# Side-chain recognition of a DUF1902 protein by a nanobody

The target was a DUF1902 domain-containing protein from Pseudomonadota.

Target sequence: MLRIFYMDDCEWWIGDATEAEMIAAFQDEYGEREGMEDEVYALSDDLLDSTPFYYDENDLSLTRTFREQLALEDHNDPTPRLFAGTEW

Starting nanobody, numbered sequentially rather than by an antibody scheme: QVQLVESGGGLVQPGGSLRLSCAASGFTMYYYFVSWVRQAPGEGFEWVSSIFADVIKYDGDSAKGRFTTSRDDAKNTLYLQMSNLQPEDTGVYYCATKVISSSRKGLASWGQGTQVTVSS

Structure prediction before any mutation:
């Protein structure tokens, strides 16, 4: 089952994987980081149903919840991958 | 309209304390990634702490153990309690957030900043 994880550094990833597997994939993409075990966690139902995802960069009135956006993902692909972010 | 307003800065002596506030309007802060960021004169930005939901991360070794970040959800306000302040803590303190999207790019919202000056 795909889950959404807060990873670190303003990114949320999806995967059908353990926290350790999610961290390994994140580090394969961006390099080794210390202390990720203390910061990575799967989102609760409240966060899935209440966190806004901005799906149209040209219209910030258009949002859906993280759960609604997750429903649009390929649930046959378990691979840890970027779901959303907010870079500084 | 998303707004962030910092307050509580000022002039203190070394060893002193300040509590900064960041009042948010136009969004519910709990569901957004929000950060305290500071800039010393002539320097780049240094992240102090970030919060999303119930998890707080502290950045920067020099602030470790002296600063505490908290949020009052009823007031939609983020706090930075600073203690044992030193001259190296001098700078402008901002709170900031950005929208969350698949592109990782989005409009940033920064407050105007509040000046903290630590001087004998």
């Amino acid at each position: 089952m795909l889950r959404i994880f807060y990873m670190d550094d303003c990114e949320w990833w999806i995967g059908d994987a353990t926290e350790a597997e999610m961290i390994a994939a994140f580090q394969d993409e961006y390099g080794e980081r210390e202390g990720m075990e203390d910061e990575v966690y799967a989102l609760s139902d409240d966060l899935l149903d209440s966190t806004p995802f901005y799906y149209d960069e040209n219209d910030l009135s258009l949002t859906r919840t993280f759960r609604e956006q997750l429903a649009l993902e390929d649930h046959n692909d378990p691979t840890p991958r970027l779901f959303a972010g907010t870079e500084w | 309209q998303v707004q962030l307003v910092e307050s509580g800065g000022g002039l203190v002596q070394p060893g002193g304390s300040l509590r900064l506030s960041c009042a948010a309007s136009g969004f519910t802060m709990y569901y957004y990634f929000v950060s305290w960021v500071r800039q010393a004169p002539g320097e780049g930005f240094e992240w102090v702490s970030s919060i999303f939901a119930d998890v707080i991360k502290y950045d920067g070794d020099s602030a470790k153990g002296r600063f505490t970040t908290s949020r009052d959800d009823a007031k939609n306000t983020l706090y930075l309690q600073m203690s044992n302040l030193q001259p190296e803590d001098t700078g402008v303190y901002y709170c900031a957030t950005k929208v969350i999207s698949s592109s990782r790019k989005g409009l940033a919202s920064w407050g105007q900043g509040t000046q903290v000056t630590v001087s004998s």

All structures and binding outcomes here were computed, not measured.

## 1. F52E and I100Y

The binder's Phe52, in CDR2, lay against target Tyr6, Trp12, Leu47 and Thr51. Its CDR3 residue Ile100 touched target Trp12, Phe66 and Thr86 and shared a backbone hydrogen bond with Tyr54. The variant was predicted to bind far less avidly than its parent, the starting design. No reliable complex emerged. A carboxylate among hydrophobic groups, or a ring too large for position 100, could have been responsible.

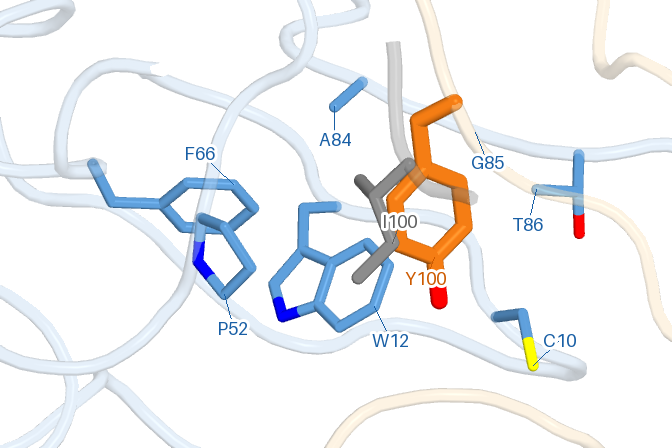
I100Y near target Trp12, Phe66 and Thr86, with the old side chain gray, the new one orange and target residues blue. Throughout, dashed lines are the polar contacts of just the one model drawn; the discussion ignores those that don't recur across predictions.

## 2. F52L, A96I and K98F

Binder Phe52 was changed along with Ala96 and Lys98 of CDR3. Both of these touched target Trp88, and Lys98 also hydrogen-bonded to the target's Glu87 backbone. With these substitutions, predicted binding was much worse. The pose was uncertain, but leucine offered less surface than phenylalanine, and Phe98 had no side-chain hydrogen bond to give.

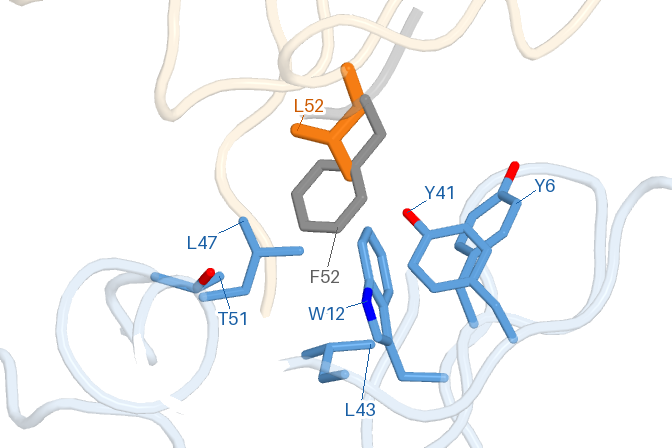
F52L near target Tyr6, Trp12, Leu47 and Thr51.

## 3. Y31T, I100N and S102G

The binder's Tyr31, in CDR1, hydrogen-bonded to target Asp46 and rested on Leu47 and Ser50. Ile100 met target Trp12 and Phe66, and Ser102 met target Phe53. Set against the parent, the variant was inferior in computed binding. It had no dependable pose, perhaps because all three substitutions reduced the nonpolar surface available for packing.

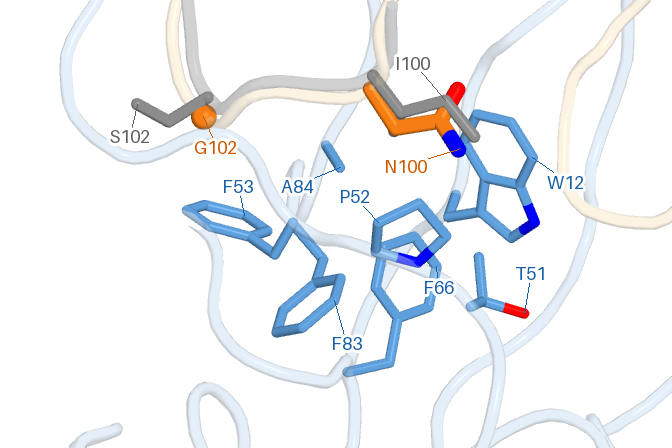
I100N and S102G near target Trp12, Phe53 and Phe66.

## 4. Y31D, S101L and R104E

Binder Tyr31 bonded to target Asp46, and Ser101 paired backbones with target Gly85. Arg104, in CDR3, formed a salt bridge with target Glu11 and hydrogen bonds with Tyr30 and the Glu87 backbone. The model indicated severely impaired binding. No placement was trustworthy, although repulsion between the two new carboxylates and this acidic target was a plausible cause.

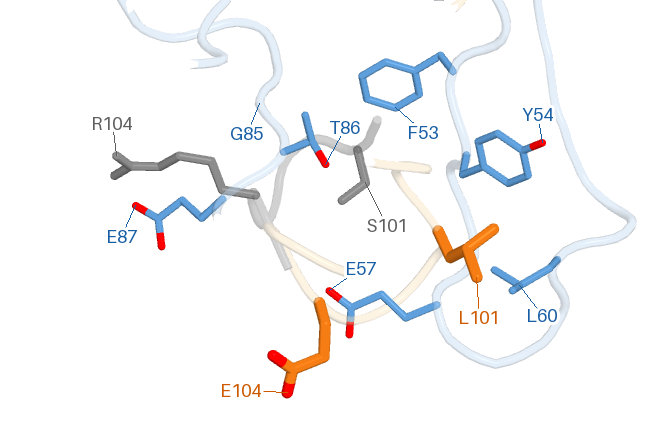
R104E and S101L laid onto the parent's pose, near target Glu57, Gly85 and Glu87.

## 5. V55A, S101N and R104K

In CDR2, binder Val55 touched target Tyr41, while Ser101 and Arg104 held the target's Gly85 and Glu11, respectively. Affinity was expected to fall with these substitutions. The complex could not be modelled reliably and the cause remained unclear, but keeping a positive charge at 104 was not enough to preserve the predicted binding.

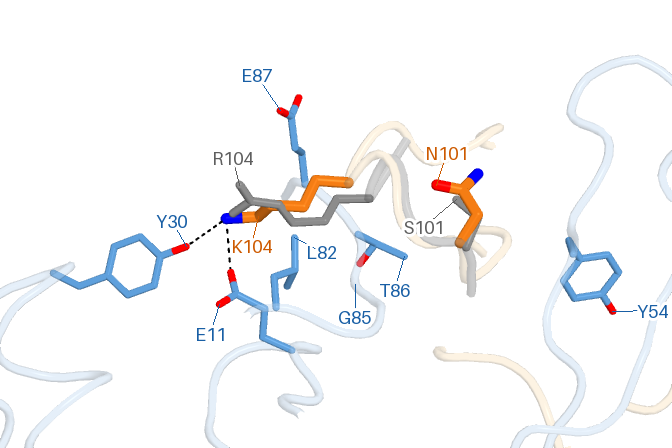
R104K and S101N near target Glu11, Tyr30 and Gly85.

## 6. F33M, A53I and S101T

The binder's Phe33, in CDR1, contacted target Tyr6, Cys10, Thr86 and Trp88. Ala53 sat against target Leu47, and Ser101 bonded to the Gly85 backbone. This variant was expected to bind much less avidly than the parent. It gave no credible pose, and crowding by the branched side chains at 53 and 101 was only one possible explanation.

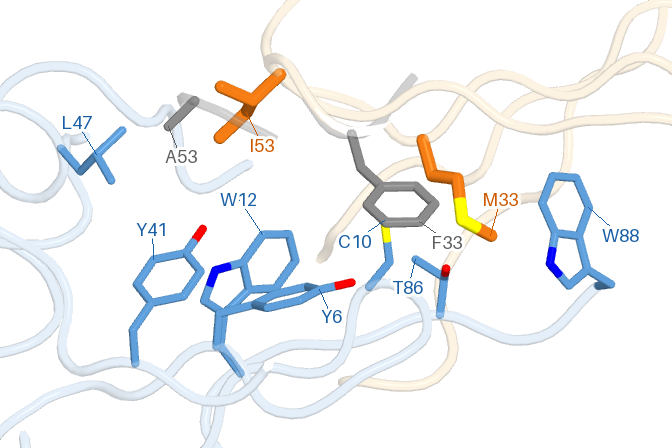
F33M and A53I near target Cys10, Leu47 and Trp88.

## 7. F33L, F52M and I100F

Binder Phe33 and Phe52 both touched target Tyr6, and Phe52 and Ile100 both touched target Trp12. When all three were replaced, modelled binding became far worse. No convincing arrangement was found. Since every replacement was hydrophobic, shape probably mattered as well as nonpolar character.

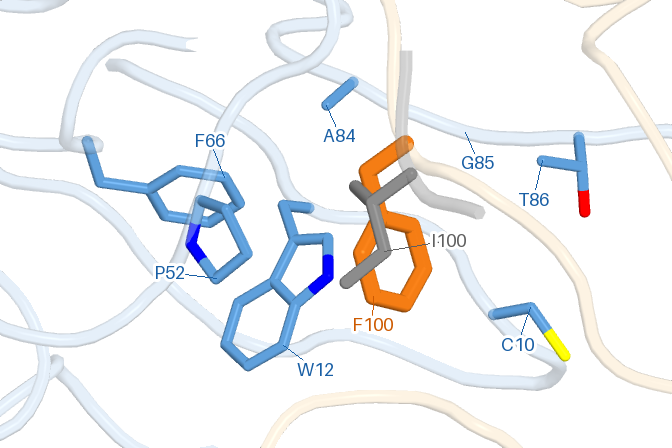
I100F near target Trp12, Pro52 and Phe66.

## 8. K98E and R104N

Binder Lys98 lay against target Glu87 and Trp88 and bonded to the Glu87 backbone, while Arg104 was salt-bridged to target Glu11. Compared with the parent, the variant was far superior in predicted binding and became the new parent.

Glu98 kept the bond to the Glu87 backbone and added one to target Thr86. Asn104 gave up the arginine's contacts and rested on target Glu57. Elsewhere, binder Ala108 reached target Tyr54 and Tyr31 gained a backbone bond to Thr51, although binder Tyr31, Tyr32 and Ser103 lost hydrogen bonds to target Asp46, Tyr54 and Glu57, respectively. Net charge could hardly explain the gain against an acidic target. A better-seated CDR3 seemed likelier, but neither substitution was tested alone.

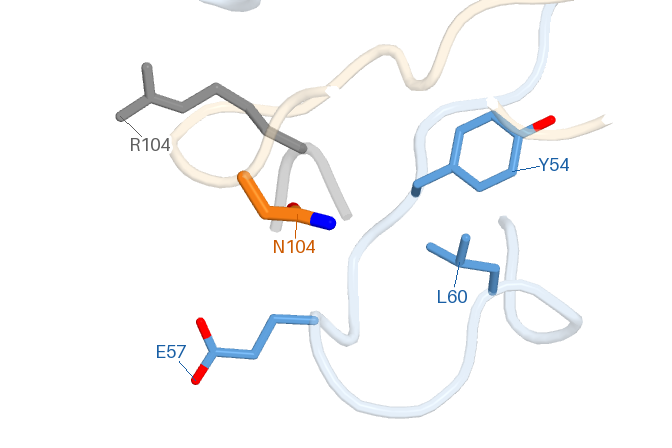
R104N near target Tyr54, Glu57 and Leu60, with the old binder laid onto the new pose.

## 9. Y31F, F33V and K105R

Binder Tyr31 now rested on target Asp46, Leu47 and Ser50, and Phe33 on Tyr6, Cys10, Trp12 and Thr86. Lys105, in CDR3, touched target Thr86 and Glu87. The model indicated improved binding, and all three substitutions were carried forward.

Phe31 retained the tyrosine's contacts, Val33 lost only Tyr6, and Arg105 merely grazed its predecessor's partners. The compact valine may have fitted more easily, but the contacts did not explain the gain.

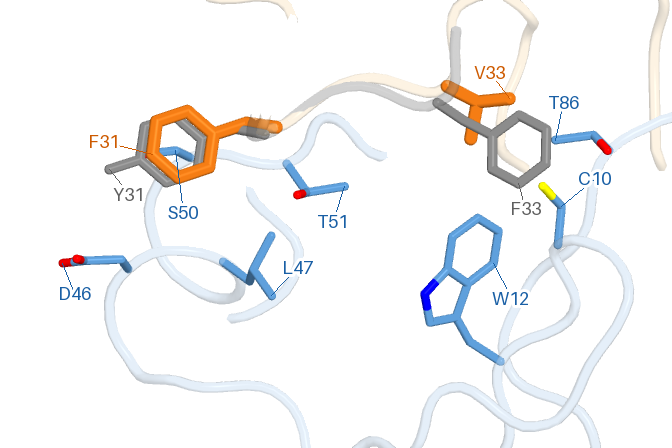
Y31F and F33V near target Cys10, Trp12, Asp46 and Leu47.

## 10. Y30R and V33G

In CDR1, binder Tyr30 leaned on target Leu47, and Val33 on Cys10, Trp12 and Thr86. With both replaced, predicted affinity fell steeply. The pose was unreliable. Glycine may have left a cavity and loosened the loop, while arginine put a charge beside a leucine.

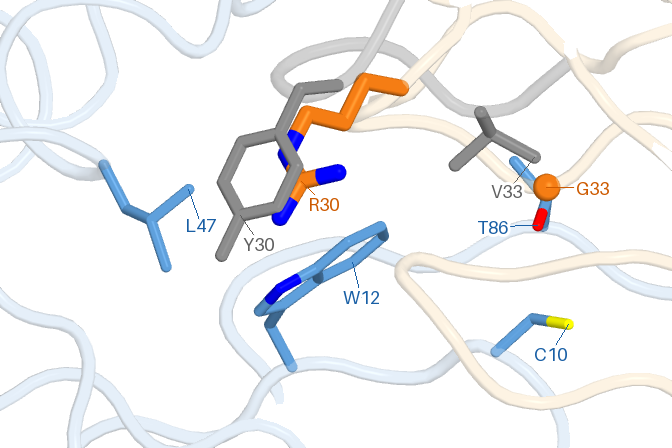
V33G and Y30R near target Cys10, Trp12 and Leu47.

## 11. Y30N, F31L and S50R

Binder Tyr30 and Phe31 shared target Leu47, with Phe31 also covering Asp46 and Ser50. The binder's own Ser50, in CDR2, had no consistent partner. The variant was predicted to bind far less avidly than the parent.

Arg50 reached target Cys10, but Leu31 lost Asp46, Asn30 only brushed Leu47, and binder Ala53 lost Leu47 altogether. Thinner coverage of this target helix was a likely cause.

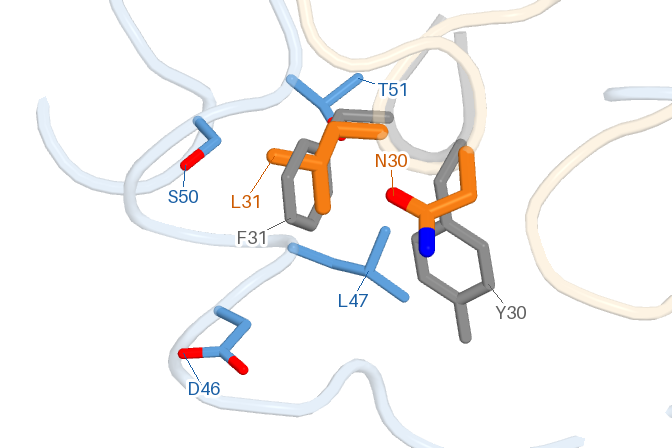
F31L and Y30N near target Asp46, Leu47 and Ser50.

## 12. F52L and R105I

Binder Phe52 still lay against target Tyr6, Trp12, Leu47 and Thr51, whereas Arg105 made only glancing contact with Thr86 and Glu87. Once these substitutions were made, computed binding was much worse. No pose could be trusted. The second poor result involving Leu52 suggested a need for an aromatic ring, although Ile105 may have contributed.

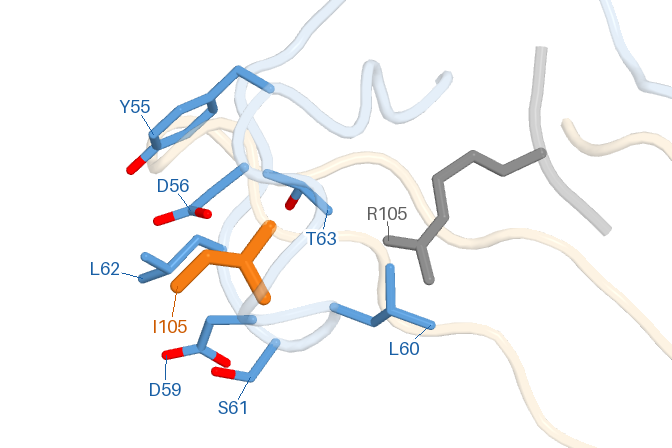
R105I laid onto the parent's pose, near target Asp59, Leu60 and Leu62.

## 13. Y30F, F31N and S101L

Binder Tyr30 and Phe31 covered target Leu47, and Ser101 paired with the target's Gly85 backbone. Beside the parent, the variant was greatly inferior in modelled binding. Its placement was uncertain. Position 30 stayed aromatic, so suspicion fell more on the lost ring at 31 or the added bulk at 101.

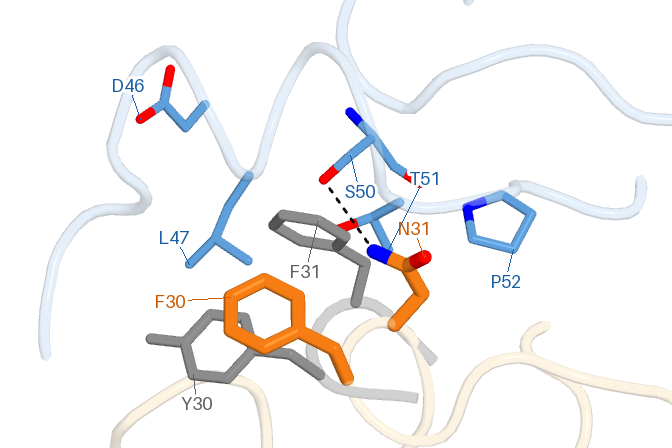
F31N and Y30F near target Asp46, Leu47 and Ser50.

## 14. Y30H, Y32K and I100V

Binder Tyr30 touched target Leu47, Tyr32 touched Pro52, and Ile100 touched Trp12 and Phe66. The model indicated strongly impaired binding.

His30 scarcely reached Leu47, but Lys32 and Val100 kept their partners, and binder Ser101 and Leu107 gained contacts with target Tyr54 and Trp88, respectively. The contacts accounted poorly for so large a loss, though lysine may have been a weaker packing partner for proline than a ring was.

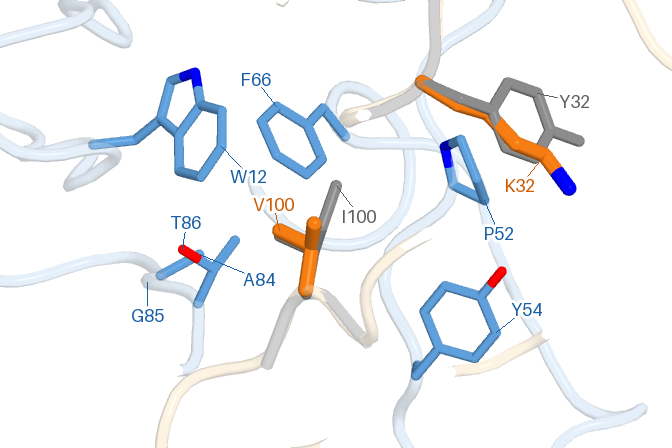
I100V and Y32K near target Trp12, Pro52 and Phe66.

## 15. F31N, Y32F and R105F

Binder Phe31 spanned target Asp46, Leu47 and Ser50, Tyr32 met Pro52, and Arg105 skimmed Thr86 and Glu87. With these substitutions, affinity was expected to drop sharply.

Asn31 hydrogen-bonded to target Ser50 but abandoned Asp46 and Leu47. Phe32 kept Pro52, Phe105 settled on Gly85, Thr86 and Glu87, and binder Ser101 gained a bond to the target's Tyr54 backbone. These additions apparently could not replace the ring at 31, though the loss of Arg105 may also have mattered.

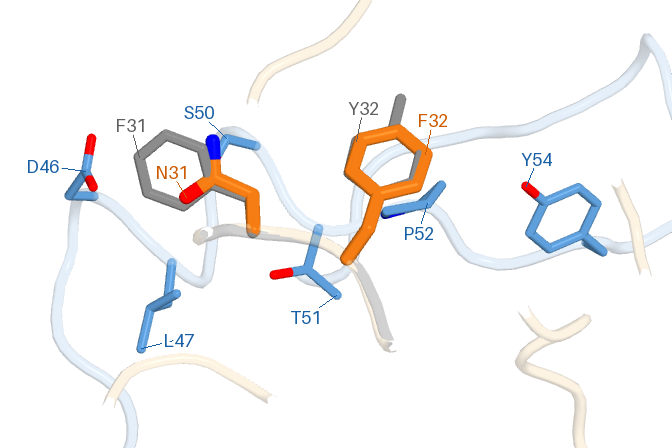
F31N and Y32F near target Leu47, Ser50 and Pro52.

## 16. F31Y, F52W and L107F

Binder Phe31 and Phe52 both met target Leu47, with Phe52 extending to Tyr6, Trp12 and Thr51. Leu107, in CDR3, brushed target Leu60 and Trp88. The variant was predicted to bind more avidly than the parent and replaced it.

Tyr31 regained its hydrogen bond to target Asp46 but lost the backbone bond to Thr51. Trp52 kept the phenylalanine's partners and added Leu43, while Phe107 only grazed Leu60. Elsewhere, binder Ile100 and Ala108 reached target Pro52 and Leu60, respectively, Glu98 bonded again to the Glu87 backbone, and Tyr30 left Leu47. The broader indole and the restored hydroxyl were plausible contributors, but neither was isolated.

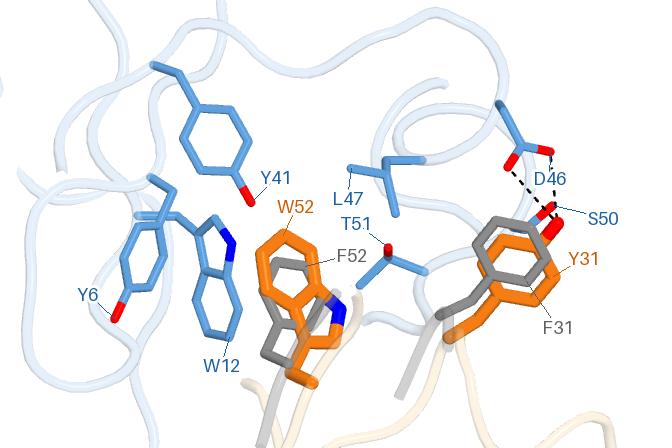
F52W and F31Y near target Tyr6, Trp12, Asp46 and Leu47.

## 17. I100V and S101N

Binder Ile100 now touched target Trp12, Pro52, Tyr54, Phe66 and Thr86, and Ser101 still bonded to Gly85. With both substituted, the binder was predicted to bind about equally well, and the parent was retained.

Val100 packed against only Trp12 and Phe66, and both positions kept their backbone bonds. Asn101 added contact with target Phe53 and a bond to the Tyr54 backbone. These gains may have offset the reduced packing and lost contacts at binder Val33, Glu98 and Asn104.

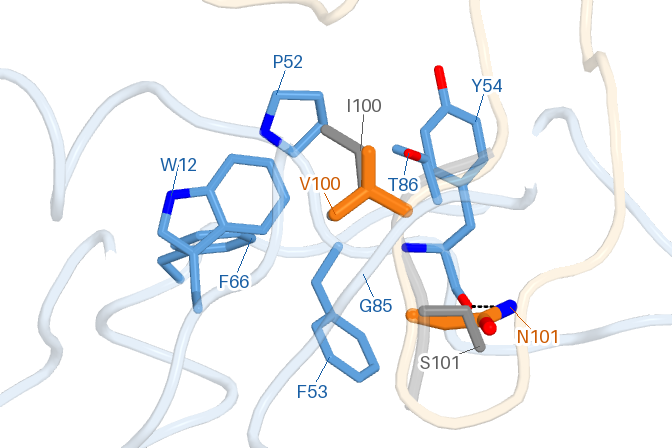
I100V and S101N near target Trp12, Phe53, Tyr54 and Gly85.

## 18. S50R and I100V

The binder's Ser50 just reached target Trp88, and Ile100 lay among target Trp12, Phe66 and their neighbours. Set against the parent, the variant was essentially indistinguishable in computed binding and was not adopted.

Arg50 formed a salt bridge with target Asp9 and touched Cys10. Val100 kept Trp12, Phe66 and Thr86, and binder Ser101 gained target Phe53, while Glu98 lost its bond to Glu87. Both substitutions appeared tolerable here, which pointed to the CDR1 changes as the likelier liabilities in variants 11 and 14.

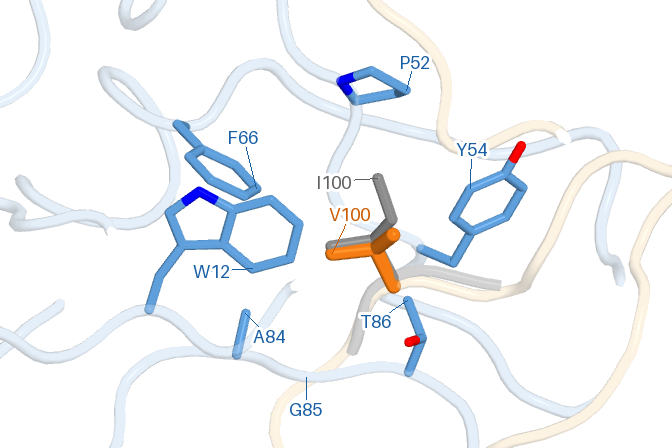
I100V near target Trp12, Tyr54, Phe66 and Thr86.

## What the predictions favored

Variant 16 was the best design, with a confidently modelled interface and far better predicted binding than the start. It carried F33V, F52W, K98E, R104N, K105R and L107F.

Final sequence: QVQLVESGGGLVQPGGSLRLSCAASGFTMYYYVVSWVRQAPGEGFEWVSSIWADVIKYDGDSAKGRFTTSRDDAKNTLYLQMSNLQPEDTGVYYCATEVISSSNRGFASWGQGTQVTVSS

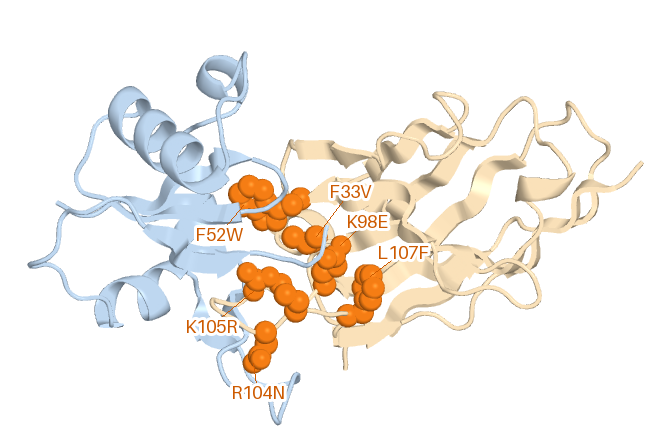
The final complex, with the target pale blue, the binder pale orange and side chains that differ from the start as orange spheres.

Because substitutions always came in groups, these preferences were inferences. The predictions favored aromatic rings at two binder positions: tyrosine or phenylalanine at 31, over target Asp46, Leu47 and Ser50, and tryptophan or phenylalanine at 52, against target Tyr6, Trp12 and Leu47. Compact, branched side chains suited the other sites beside target Trp12, with valine at 33 and isoleucine or valine at 100.

In CDR3, the favored design held backbone bonds from positions 100 and 101 to target Tyr54 and Gly85. It placed Glu98 and Arg105 beside target Thr86 and Glu87, and the small, neutral Asn104 against Glu57. Binder Lys57 paired with target Asp8 and Asp9 in the final model, yet more salt bridges did not reliably mean better predicted binding.

The changes to avoid, seen only in variants predicted to bind worse, were nonaromatic residues at 31 or 52, glycine or longer aliphatic chains at 33, rings or asparagine at 100, leucine at 101, hydrophobic residues at 105, and replacements of binder Tyr30 or Tyr32.